# Side-chain changes in a minibinder against a DUF718 domain-containing protein

This site on a DUF718 domain-containing protein from Pseudomonadota asks a binder to cover nonpolar surface while accommodating charges of both signs. Hydrophobic side chains from helix and strand lie among arginines and an aspartate, beside a loop bearing glutamates. All structures and outcomes here come from computational prediction, not measurement, and real binding may differ.

Target sequence: MSKYISTVRFLVKDGAGDEFVARHEANFHVAEVAQSFIVKTGERTFAFVAIFDSEQRLIDARPKMIASLDSVRDLLEEISPELGVTDPASGPIVFER

Starting 79-residue binder: QSLDQLFDYAFFGPGDPGGYVLEELKRYLDNVKNLTPEERERFRKEFEELEEEFKRARGEEARRRVLRKLRRLYREIKR

Computed backbone of the complex, before any changes:
Amino acid sequence: MSKYISTVRFLVKDGAGDEFVARHEANFHVAEVAQSFIVKTGERTFAFVAIFDSEQRLIDARPKMIASLDSVRDLLEEISPELGVTDPASGPIVFER
Amino acid sequence: QSLDQLFDYAFFGPGDPGGYVLEELKRYLDNVKNLTPEERERFRKEFEELEEEFKRARGEEARRRVLRKLRRLYREIKR
């Protein structure tokens, strides 16, 4: 396995987008992440993206990733009953230019 | 603290968070109050079927699909 990527989409409460980004910035402390982004995809829709040098780095980072989610949880809306507040996709990076 | 939070956390990639969610959901089902015997047996059978599906699942996408079904079951039990 080479690099690994974690993506998570969120639905943010009406009017809470700036606070969501600000809290993430203040509370995201995950040294295991090689690179990360918050992406605004719509008025209330955002995506978190984190690139790890290996799958093991993500496994090691999981408690800190959970803490980061908890720091913004009250700003999030339920996406659907099945998903709750997160819509994740993760996996190995199989192509990189 | 809640099973919903555990489900949210189980989606953060590899490791064995699915096994932990299975055990916690089983404990919840065994201890939830105000189920008729018929309801408890129905939910237990559904849980056992999903537990077997999770054991057969290969790869993260297949596991996430089963975790979504497990969350739906939890939401039905919780009402």
């Amino acid at each position: 396995m080479s690099k690994y990527i974690s993506t998570v989409r969120f639905l943010v409460k009406d009017g809470a987008g700036d606070e969501f980004v600000a809290r993430h910035e203040a509370n995201f402390h995950v040294a295991e992440v090689a690179q990360s982004f918050i992406v605004k995809t719509g008025e209330r829709t955002f995506a978190f993206v984190a690139i790890f040098d290996s799958e093991q780095r993500l496994i090691d980072a999981r408690p800190k990733m959970i803490a980061s989610l908890d720091s913004v949880r009250d700003l999030l809306e339920e996406i659907s009953p099945e998903l709750g507040v997160t819509d994740p996709a993760s996996g190995p990076i199989v192509f990189e230019r | 603290q809640s099973l919903d939070q555990l489900f949210d956390y189980a989606f953060f990639g590899p490791g064995d968070p699915g096994g932990y969610v299975l055990e916690e959901l089983k404990r919840y089902l065994d201890n939830v109050k105000n189920l008729t015997p018929e309801e408890r047996e129905r939910f237990r059978k559904e849980f056992e079927e999903l537990e077997e599906e999770f054991k057969r699942a290969r790869g993260e996408e297949a596991r996430r699909r089963v975790l979504r079904k497990l969350r739906r079951l939890y939401r039905e039990i919780k009402r």

Initially, the binder's first helix lays Tyr9 and Phe12 against target Ile66 and Leu69, while arginines on its fourth helix face the target's acidic loop and the adjoining strand. Each step modifies the parent, meaning the best design so far. Residues belong to the binder unless marked as the target's.

## Step 1: valine in place of Glu60, lysine in place of Arg64

With valine at 60 and lysine at 64, the design underperforms in silico. In the parent, Glu60 only grazes target Tyr4, whereas Arg64 rests on target Pro88 and hydrogen-bonds to target Ser90. Lysine may be a poor substitute for arginine's flat guanidinium group, but the variant has no reliable placement and either change could be responsible. Neither is kept.

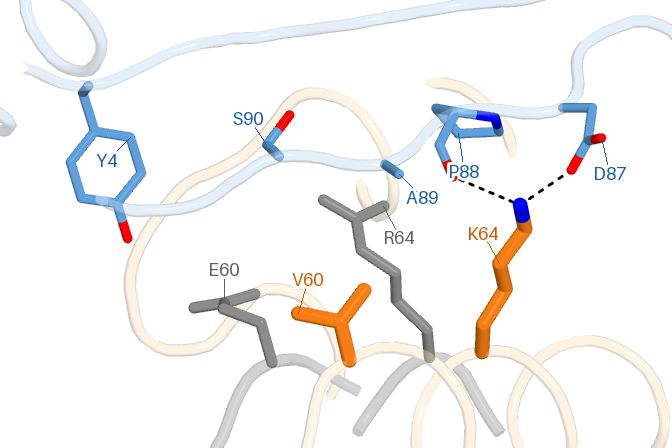
Lysine in place of Arg64 and valine in place of Glu60 near target Tyr4, Pro88 and Ser90, with old side chains gray, new ones orange and target residues blue. Each close-up shows one of several predicted models, with close polar atoms joined by dashes; only those that persist from model to model count as bonds in the text.

## Step 2: glutamate in place of Asp4, lysine in place of Phe12

Glutamate at 4 with lysine at 12 is predicted to be damaging, so the parent stands. Asp4 has no lasting contact, but Phe12 sits among target Val8, Met65, Ile66 and Leu69. The variant cannot be positioned with confidence, plausibly because a charged amine is costly to bury in that hydrophobic patch.

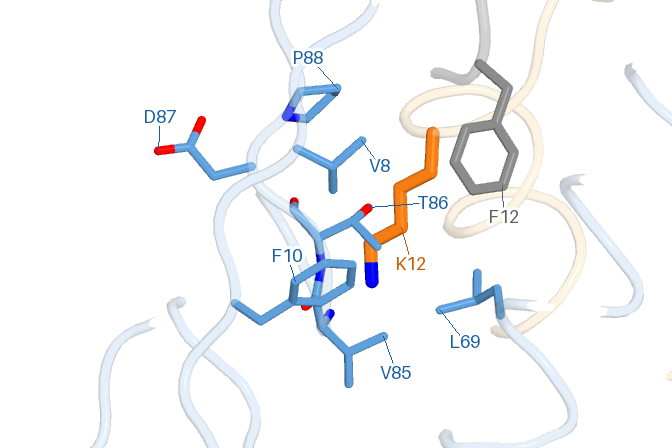
Lysine in place of Phe12, overlaid on the parent's pose near target Val8, Leu69 and Pro88.

## Step 3: glutamine in place of Phe11, isoleucine in place of Phe12

When the first helix takes glutamine at 11 and isoleucine at 12, the modelled interface improves, and both are carried forward. Phe11 simply leans on target Pro88. Gln11 keeps that contact and adds hydrogen bonds to the backbone of target Leu83 and Thr86, and to the threonine's side chain.

Ile12 retains a backbone hydrogen bond to target Arg62 but shifts its packing to target Thr86 and Pro88. Tyr9 and Asp16 also engage target Arg62. An amide seems well suited to the loop's polar groups, although its contribution is not isolated.

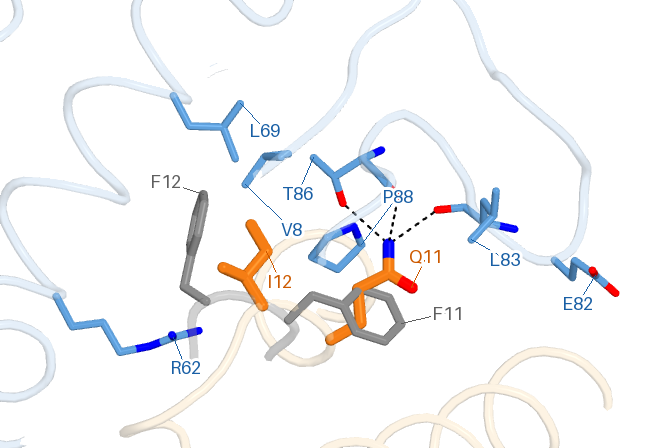
Isoleucine in place of Phe12 and glutamine in place of Phe11, with target Leu83, Thr86 and Pro88.

## Step 4: tyrosine in place of Pro17, serine in place of Glu23

The design with tyrosine at 17 and serine at 23 outperforms its parent in silico and replaces it. Neither of the old second-helix residues holds steadily to the target. Tyr17 now reaches target Ile66, Ser23 stays uninvolved, and Asp16 gives up its salt bridge to target Arg62. Extra nonpolar coverage by the ring is a likely explanation, though the serine or the removal of proline could also matter.

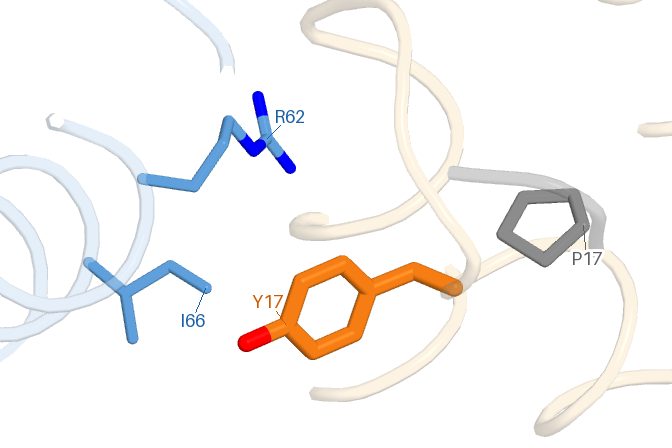
Tyrosine in place of Pro17 near target Arg62 and Ile66, with the old binder overlaid on the new pose.

## Step 5: serine in place of Arg64

With serine alone at 64, the modelled interface deteriorates, and the change is dropped. Arg64 only brushes target Pro88, Ala89 and Ser90 in this parent, and serine loses even that. New backbone hydrogen bonds from Gly13 and Pro14 to target Arg62 do not compensate. Arginine's reach or charge may count for more than its light contacts suggest.

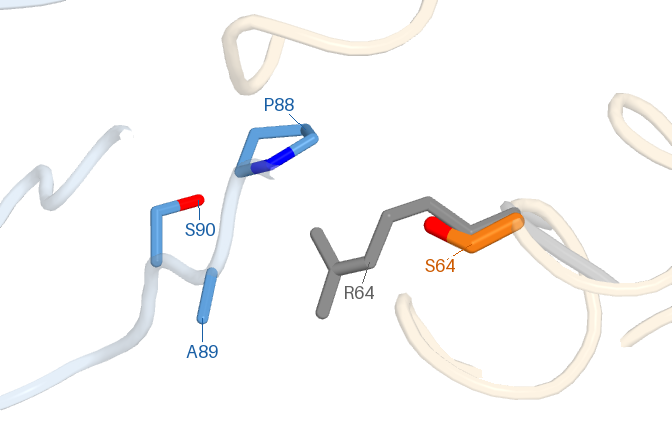
Serine in place of Arg64 beside target Pro88, Ala89 and Ser90.

## Step 6: glutamate in place of Arg72, lysine in place of Arg75

Pairing glutamate at 72 with lysine at 75 is predicted to be severely damaging. The parent, which is retained, sets Arg72 against target Glu82, while Arg75 forms a salt bridge with target Glu78 and touches target Pro81. No dependable arrangement emerges for the variant. Repulsion between the new carboxylate and the acidic loop is a reasonable suspect.

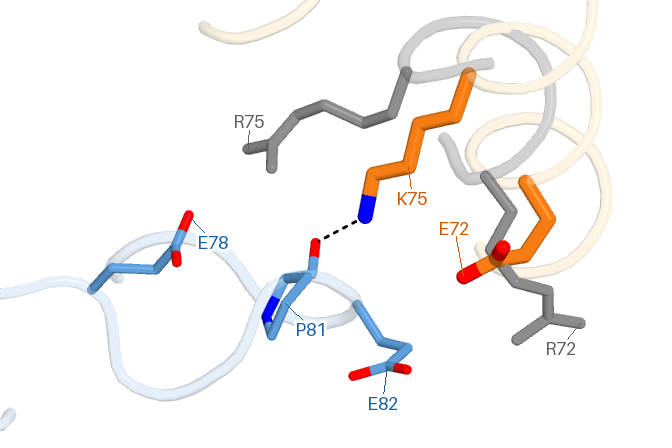
Lysine in place of Arg75 and glutamate in place of Arg72, with target Glu78, Pro81 and Glu82.

## Step 7: arginine in place of Glu49

Arginine at 49 is predicted to be tolerated, with no real gain, and is not adopted. Neither side chain makes a steady target contact from this spot on the third helix, which probably explains why reversing the charge matters so little.

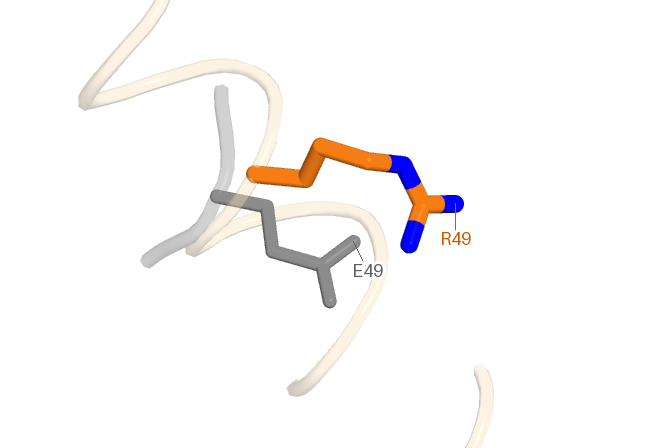
Arginine in place of Glu49, with no target residue near enough to draw.

## Step 8: methionine in place of Asp8, lysine in place of Arg72

Methionine at 8 plus lysine at 72 underperforms heavily in silico and is discarded. The binder's placement becomes uncertain. Methionine cannot reproduce the salt bridge from Asp8 to target Arg73, and lysine may fit against target Glu82 less well than arginine does, so both could contribute.

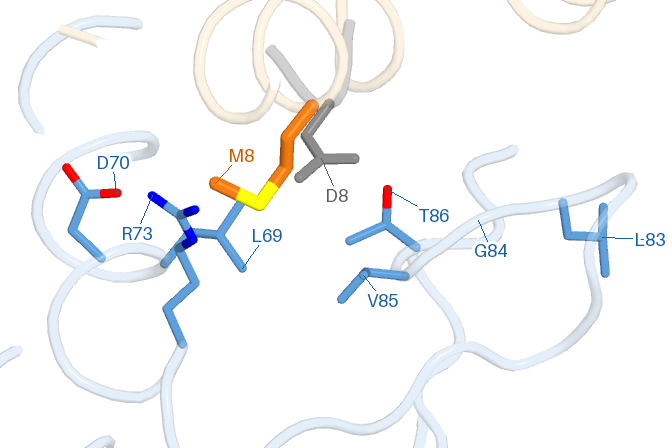
Methionine in place of Asp8 near target Asp70, Arg73 and Val85.

## Step 9: tryptophan in place of Arg68, leucine in place of Arg71, tyrosine in place of Arg75

With tryptophan at 68, leucine at 71 and tyrosine at 75, the modelled interface deteriorates sharply, and the parent stays. Arg68 and Arg71 both lie against target Glu82, Arg71 hydrogen-bonds to the backbone of target Leu83, and Arg75 pairs with target Glu78. The variant finds no convincing position, perhaps because bulky neutral groups strip away positive charge that complements the loop.

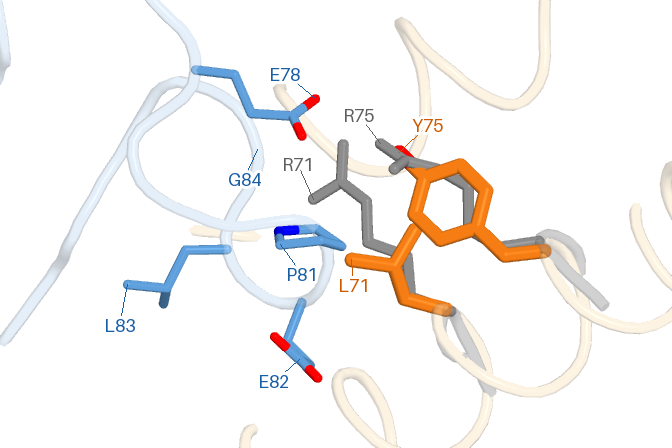
Leucine in place of Arg71 and tyrosine in place of Arg75, overlaid on the parent's pose near target Glu78, Glu82 and Leu83.

## Step 10: serine in place of Glu60, lysine in place of Arg72

The combination of serine at 60 and lysine at 72 underperforms in silico and is set aside. Ser60 removes a close approach of like charges with target Glu55 and just skims target Tyr4. However, Lys72 loses the contact with target Glu82, and Ile12 leaves target Thr86. The same lysine accompanies a larger drop in step 8, hinting that replacing Asp8 does harm of its own there.

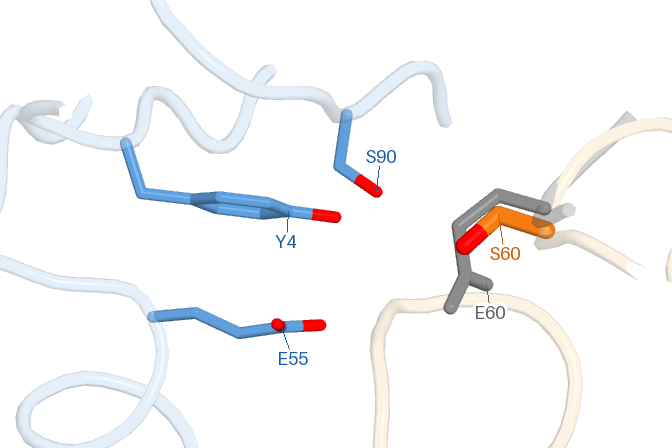
Serine in place of Glu60, with target Tyr4, Glu55 and Ser90.

## Step 11: histidine in place of Asp8, glutamate in place of Arg75

Histidine at 8 together with glutamate at 75 is predicted to be highly damaging, and neither is retained. The variant has no trustworthy pose. It removes the charged partners of target Arg73 and Glu78 at once, and the new glutamate probably repels the latter.

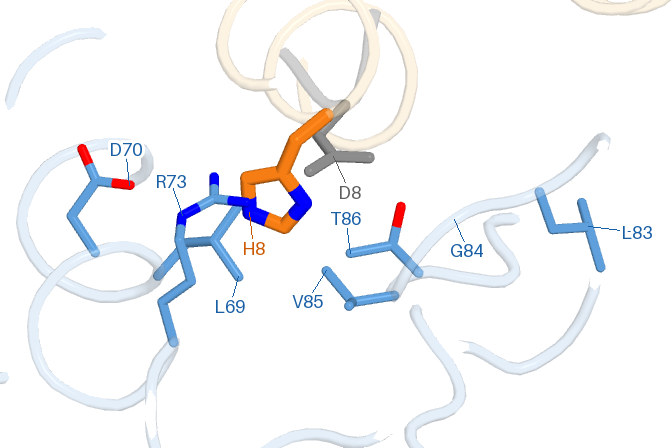
Histidine in place of Asp8, overlaid on the parent's pose near target Asp70 and Arg73.

## Step 12: histidine in place of Tyr9, leucine in place of Arg75

Histidine at 9 and leucine at 75 leave the modelled interface about level, so the parent continues. His9 preserves tyrosine's hydrogen bond to target Asp70 and its packing with target Ile66, though not with target Leu69. Leu75 still touches target Pro81 but cannot pair with target Glu78. That salt bridge therefore looks dispensable here, although new backbone hydrogen bonds from Gly13 and Pro14 to target Arg62 may offset its loss.

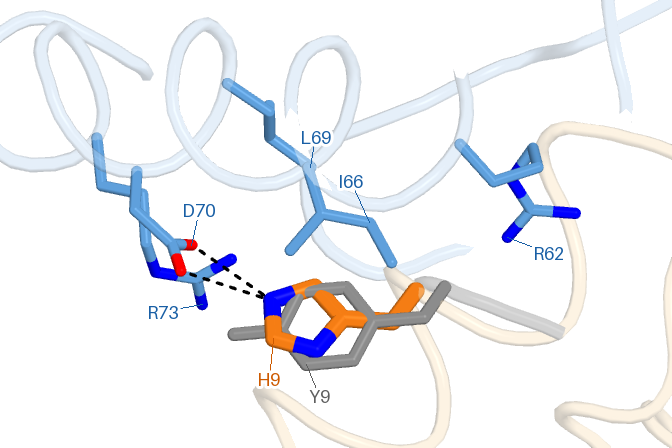
Histidine in place of Tyr9 among target Ile66, Leu69 and Asp70.

## Step 13: alanine in place of Gly13

Alanine at 13 is predicted to be advantageous and enters the parent. Glycine, in the loop after the first helix, scarcely meets target Arg62, whereas alanine packs against it. Farther away, Glu60 gains a salt bridge to target Arg62 and a hydrogen bond to target Ser90, and Glu61 meets target Ala89, while Tyr9, Ile12 and Pro14 shed some contacts. The added methyl group may both fill a gap and restrict the loop, helping the fourth helix settle.

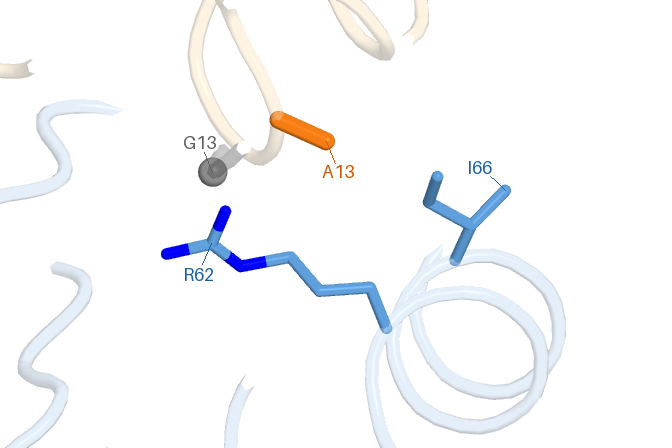
Alanine in place of Gly13 near target Arg62 and Ile66, with the old binder overlaid on the new pose.

## Step 14: leucine in place of Ile12, aspartate in place of Glu60, glutamate in place of Lys78

With leucine at 12, aspartate at 60 and glutamate at 78, the modelled interface improves, and all three are kept. Ile12 in this parent touches target Ile66 and Leu69. Leucine extends that to target Val8 and Pro88, while losing the backbone hydrogen bond to target Arg62.

Asp60 maintains the salt bridge to target Arg62 without the bond to target Ser90, and position 78 stays off the interface. Arg64 no longer crowds the like-charged target Arg62, and Arg72 loses a salt bridge to target Glu82. Leucine's branching may fit the hydrophobic patch better, but the credit cannot be divided.

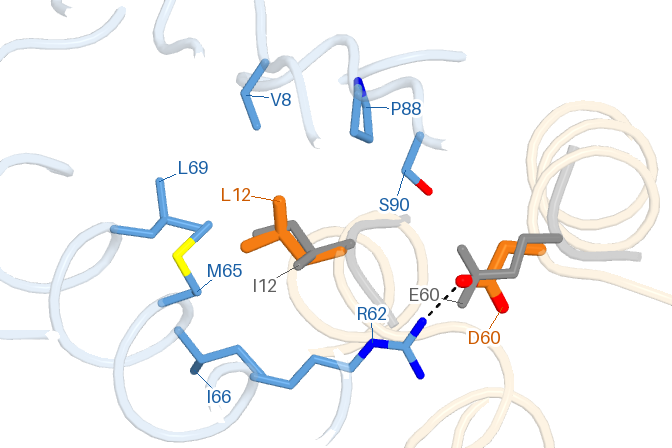
Leucine in place of Ile12 and aspartate in place of Glu60, with target Val8, Arg62, Ile66, Leu69 and Pro88.

## Step 15: leucine in place of Arg71 and of Arg72

Leucines at 71 and 72 underperform by a wide margin in silico, and the arginines stay. Packing survives, with Leu71 on target Glu82 and Leu83, and Leu72 on target Pro81 and Glu82. Gone are the positive charges, the hydrogen bond from Arg71 to the backbone of target Leu83, and the contact of Arg75 with target Pro81. A new salt bridge from Arg68 to target Asp87 does not rescue the design, suggesting that this loop needs polar partners as well as close packing.

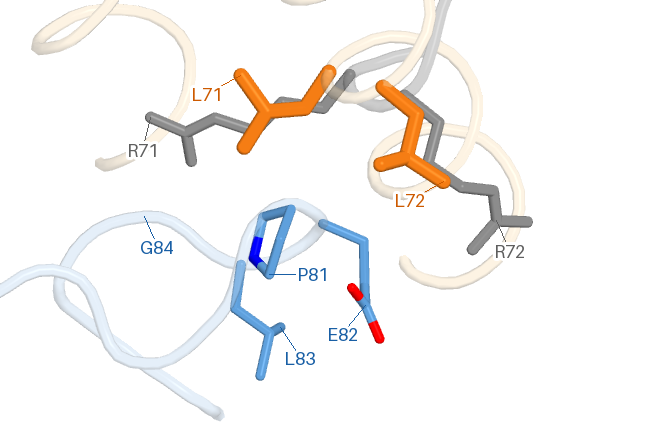
Leucine in place of Arg71 and of Arg72 beside target Pro81, Glu82 and Leu83.

## Step 16: histidine in place of Tyr9

On its own, histidine at 9 is predicted to be tolerated but does not displace the parent. Like tyrosine, it touches target Ile66 and hydrogen-bonds to target Asp70, so either polar ring appears adequate. Arg72 slips off target Glu82 at no evident cost.

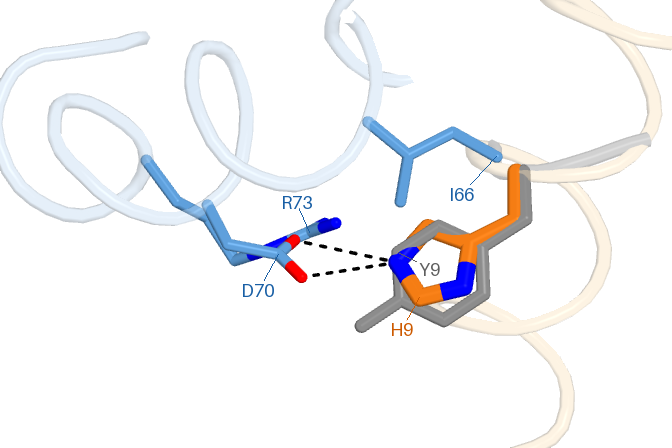
Histidine in place of Tyr9, with target Ile66, Asp70 and Arg73.

## The resulting design and what the predictions favor

The best design comes from step 14 and far outperforms the start in silico. It carries Gln11, Leu12, Ala13, Tyr17, Ser23, Asp60 and Glu78.

Final sequence: QSLDQLFDYAQLAPGDYGGYVLSELKRYLDNVKNLTPEERERFRKEFEELEEEFKRARGDEARRRVLRKLRRLYREIER

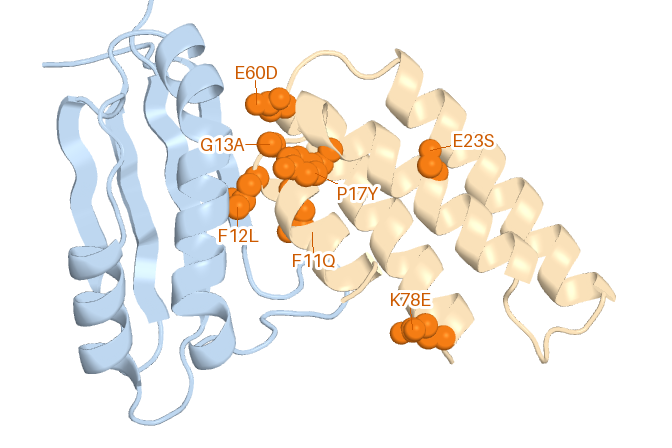
The whole final complex, with the target pale blue, the binder pale orange and side chains that differ from the start as orange spheres.

On the nonpolar surface, the predictions favor a hydrophobic residue such as leucine at 12, alanine at 13 against target Arg62, and tyrosine at 17 over target Ile66. Around these they favor polar partners: Asp8 for target Arg73, a hydrogen-bonding ring at 9 for target Asp70, Gln11 for the target loop's backbone, and an acid at 60 for target Arg62. Among the changes kept, only Ala13 is tested alone.

On the fourth helix they favor arginine at 64 beside the target strand, and arginines at 68, 71 and 72 facing the acidic loop, although those three are only ever changed in combination. Position 75 appears more permissive, accepting leucine alongside His9. The predictions argue against charge at 12, a short side chain at 64, replacing Asp8, and turning the loop-facing arginine cluster acidic or broadly hydrophobic.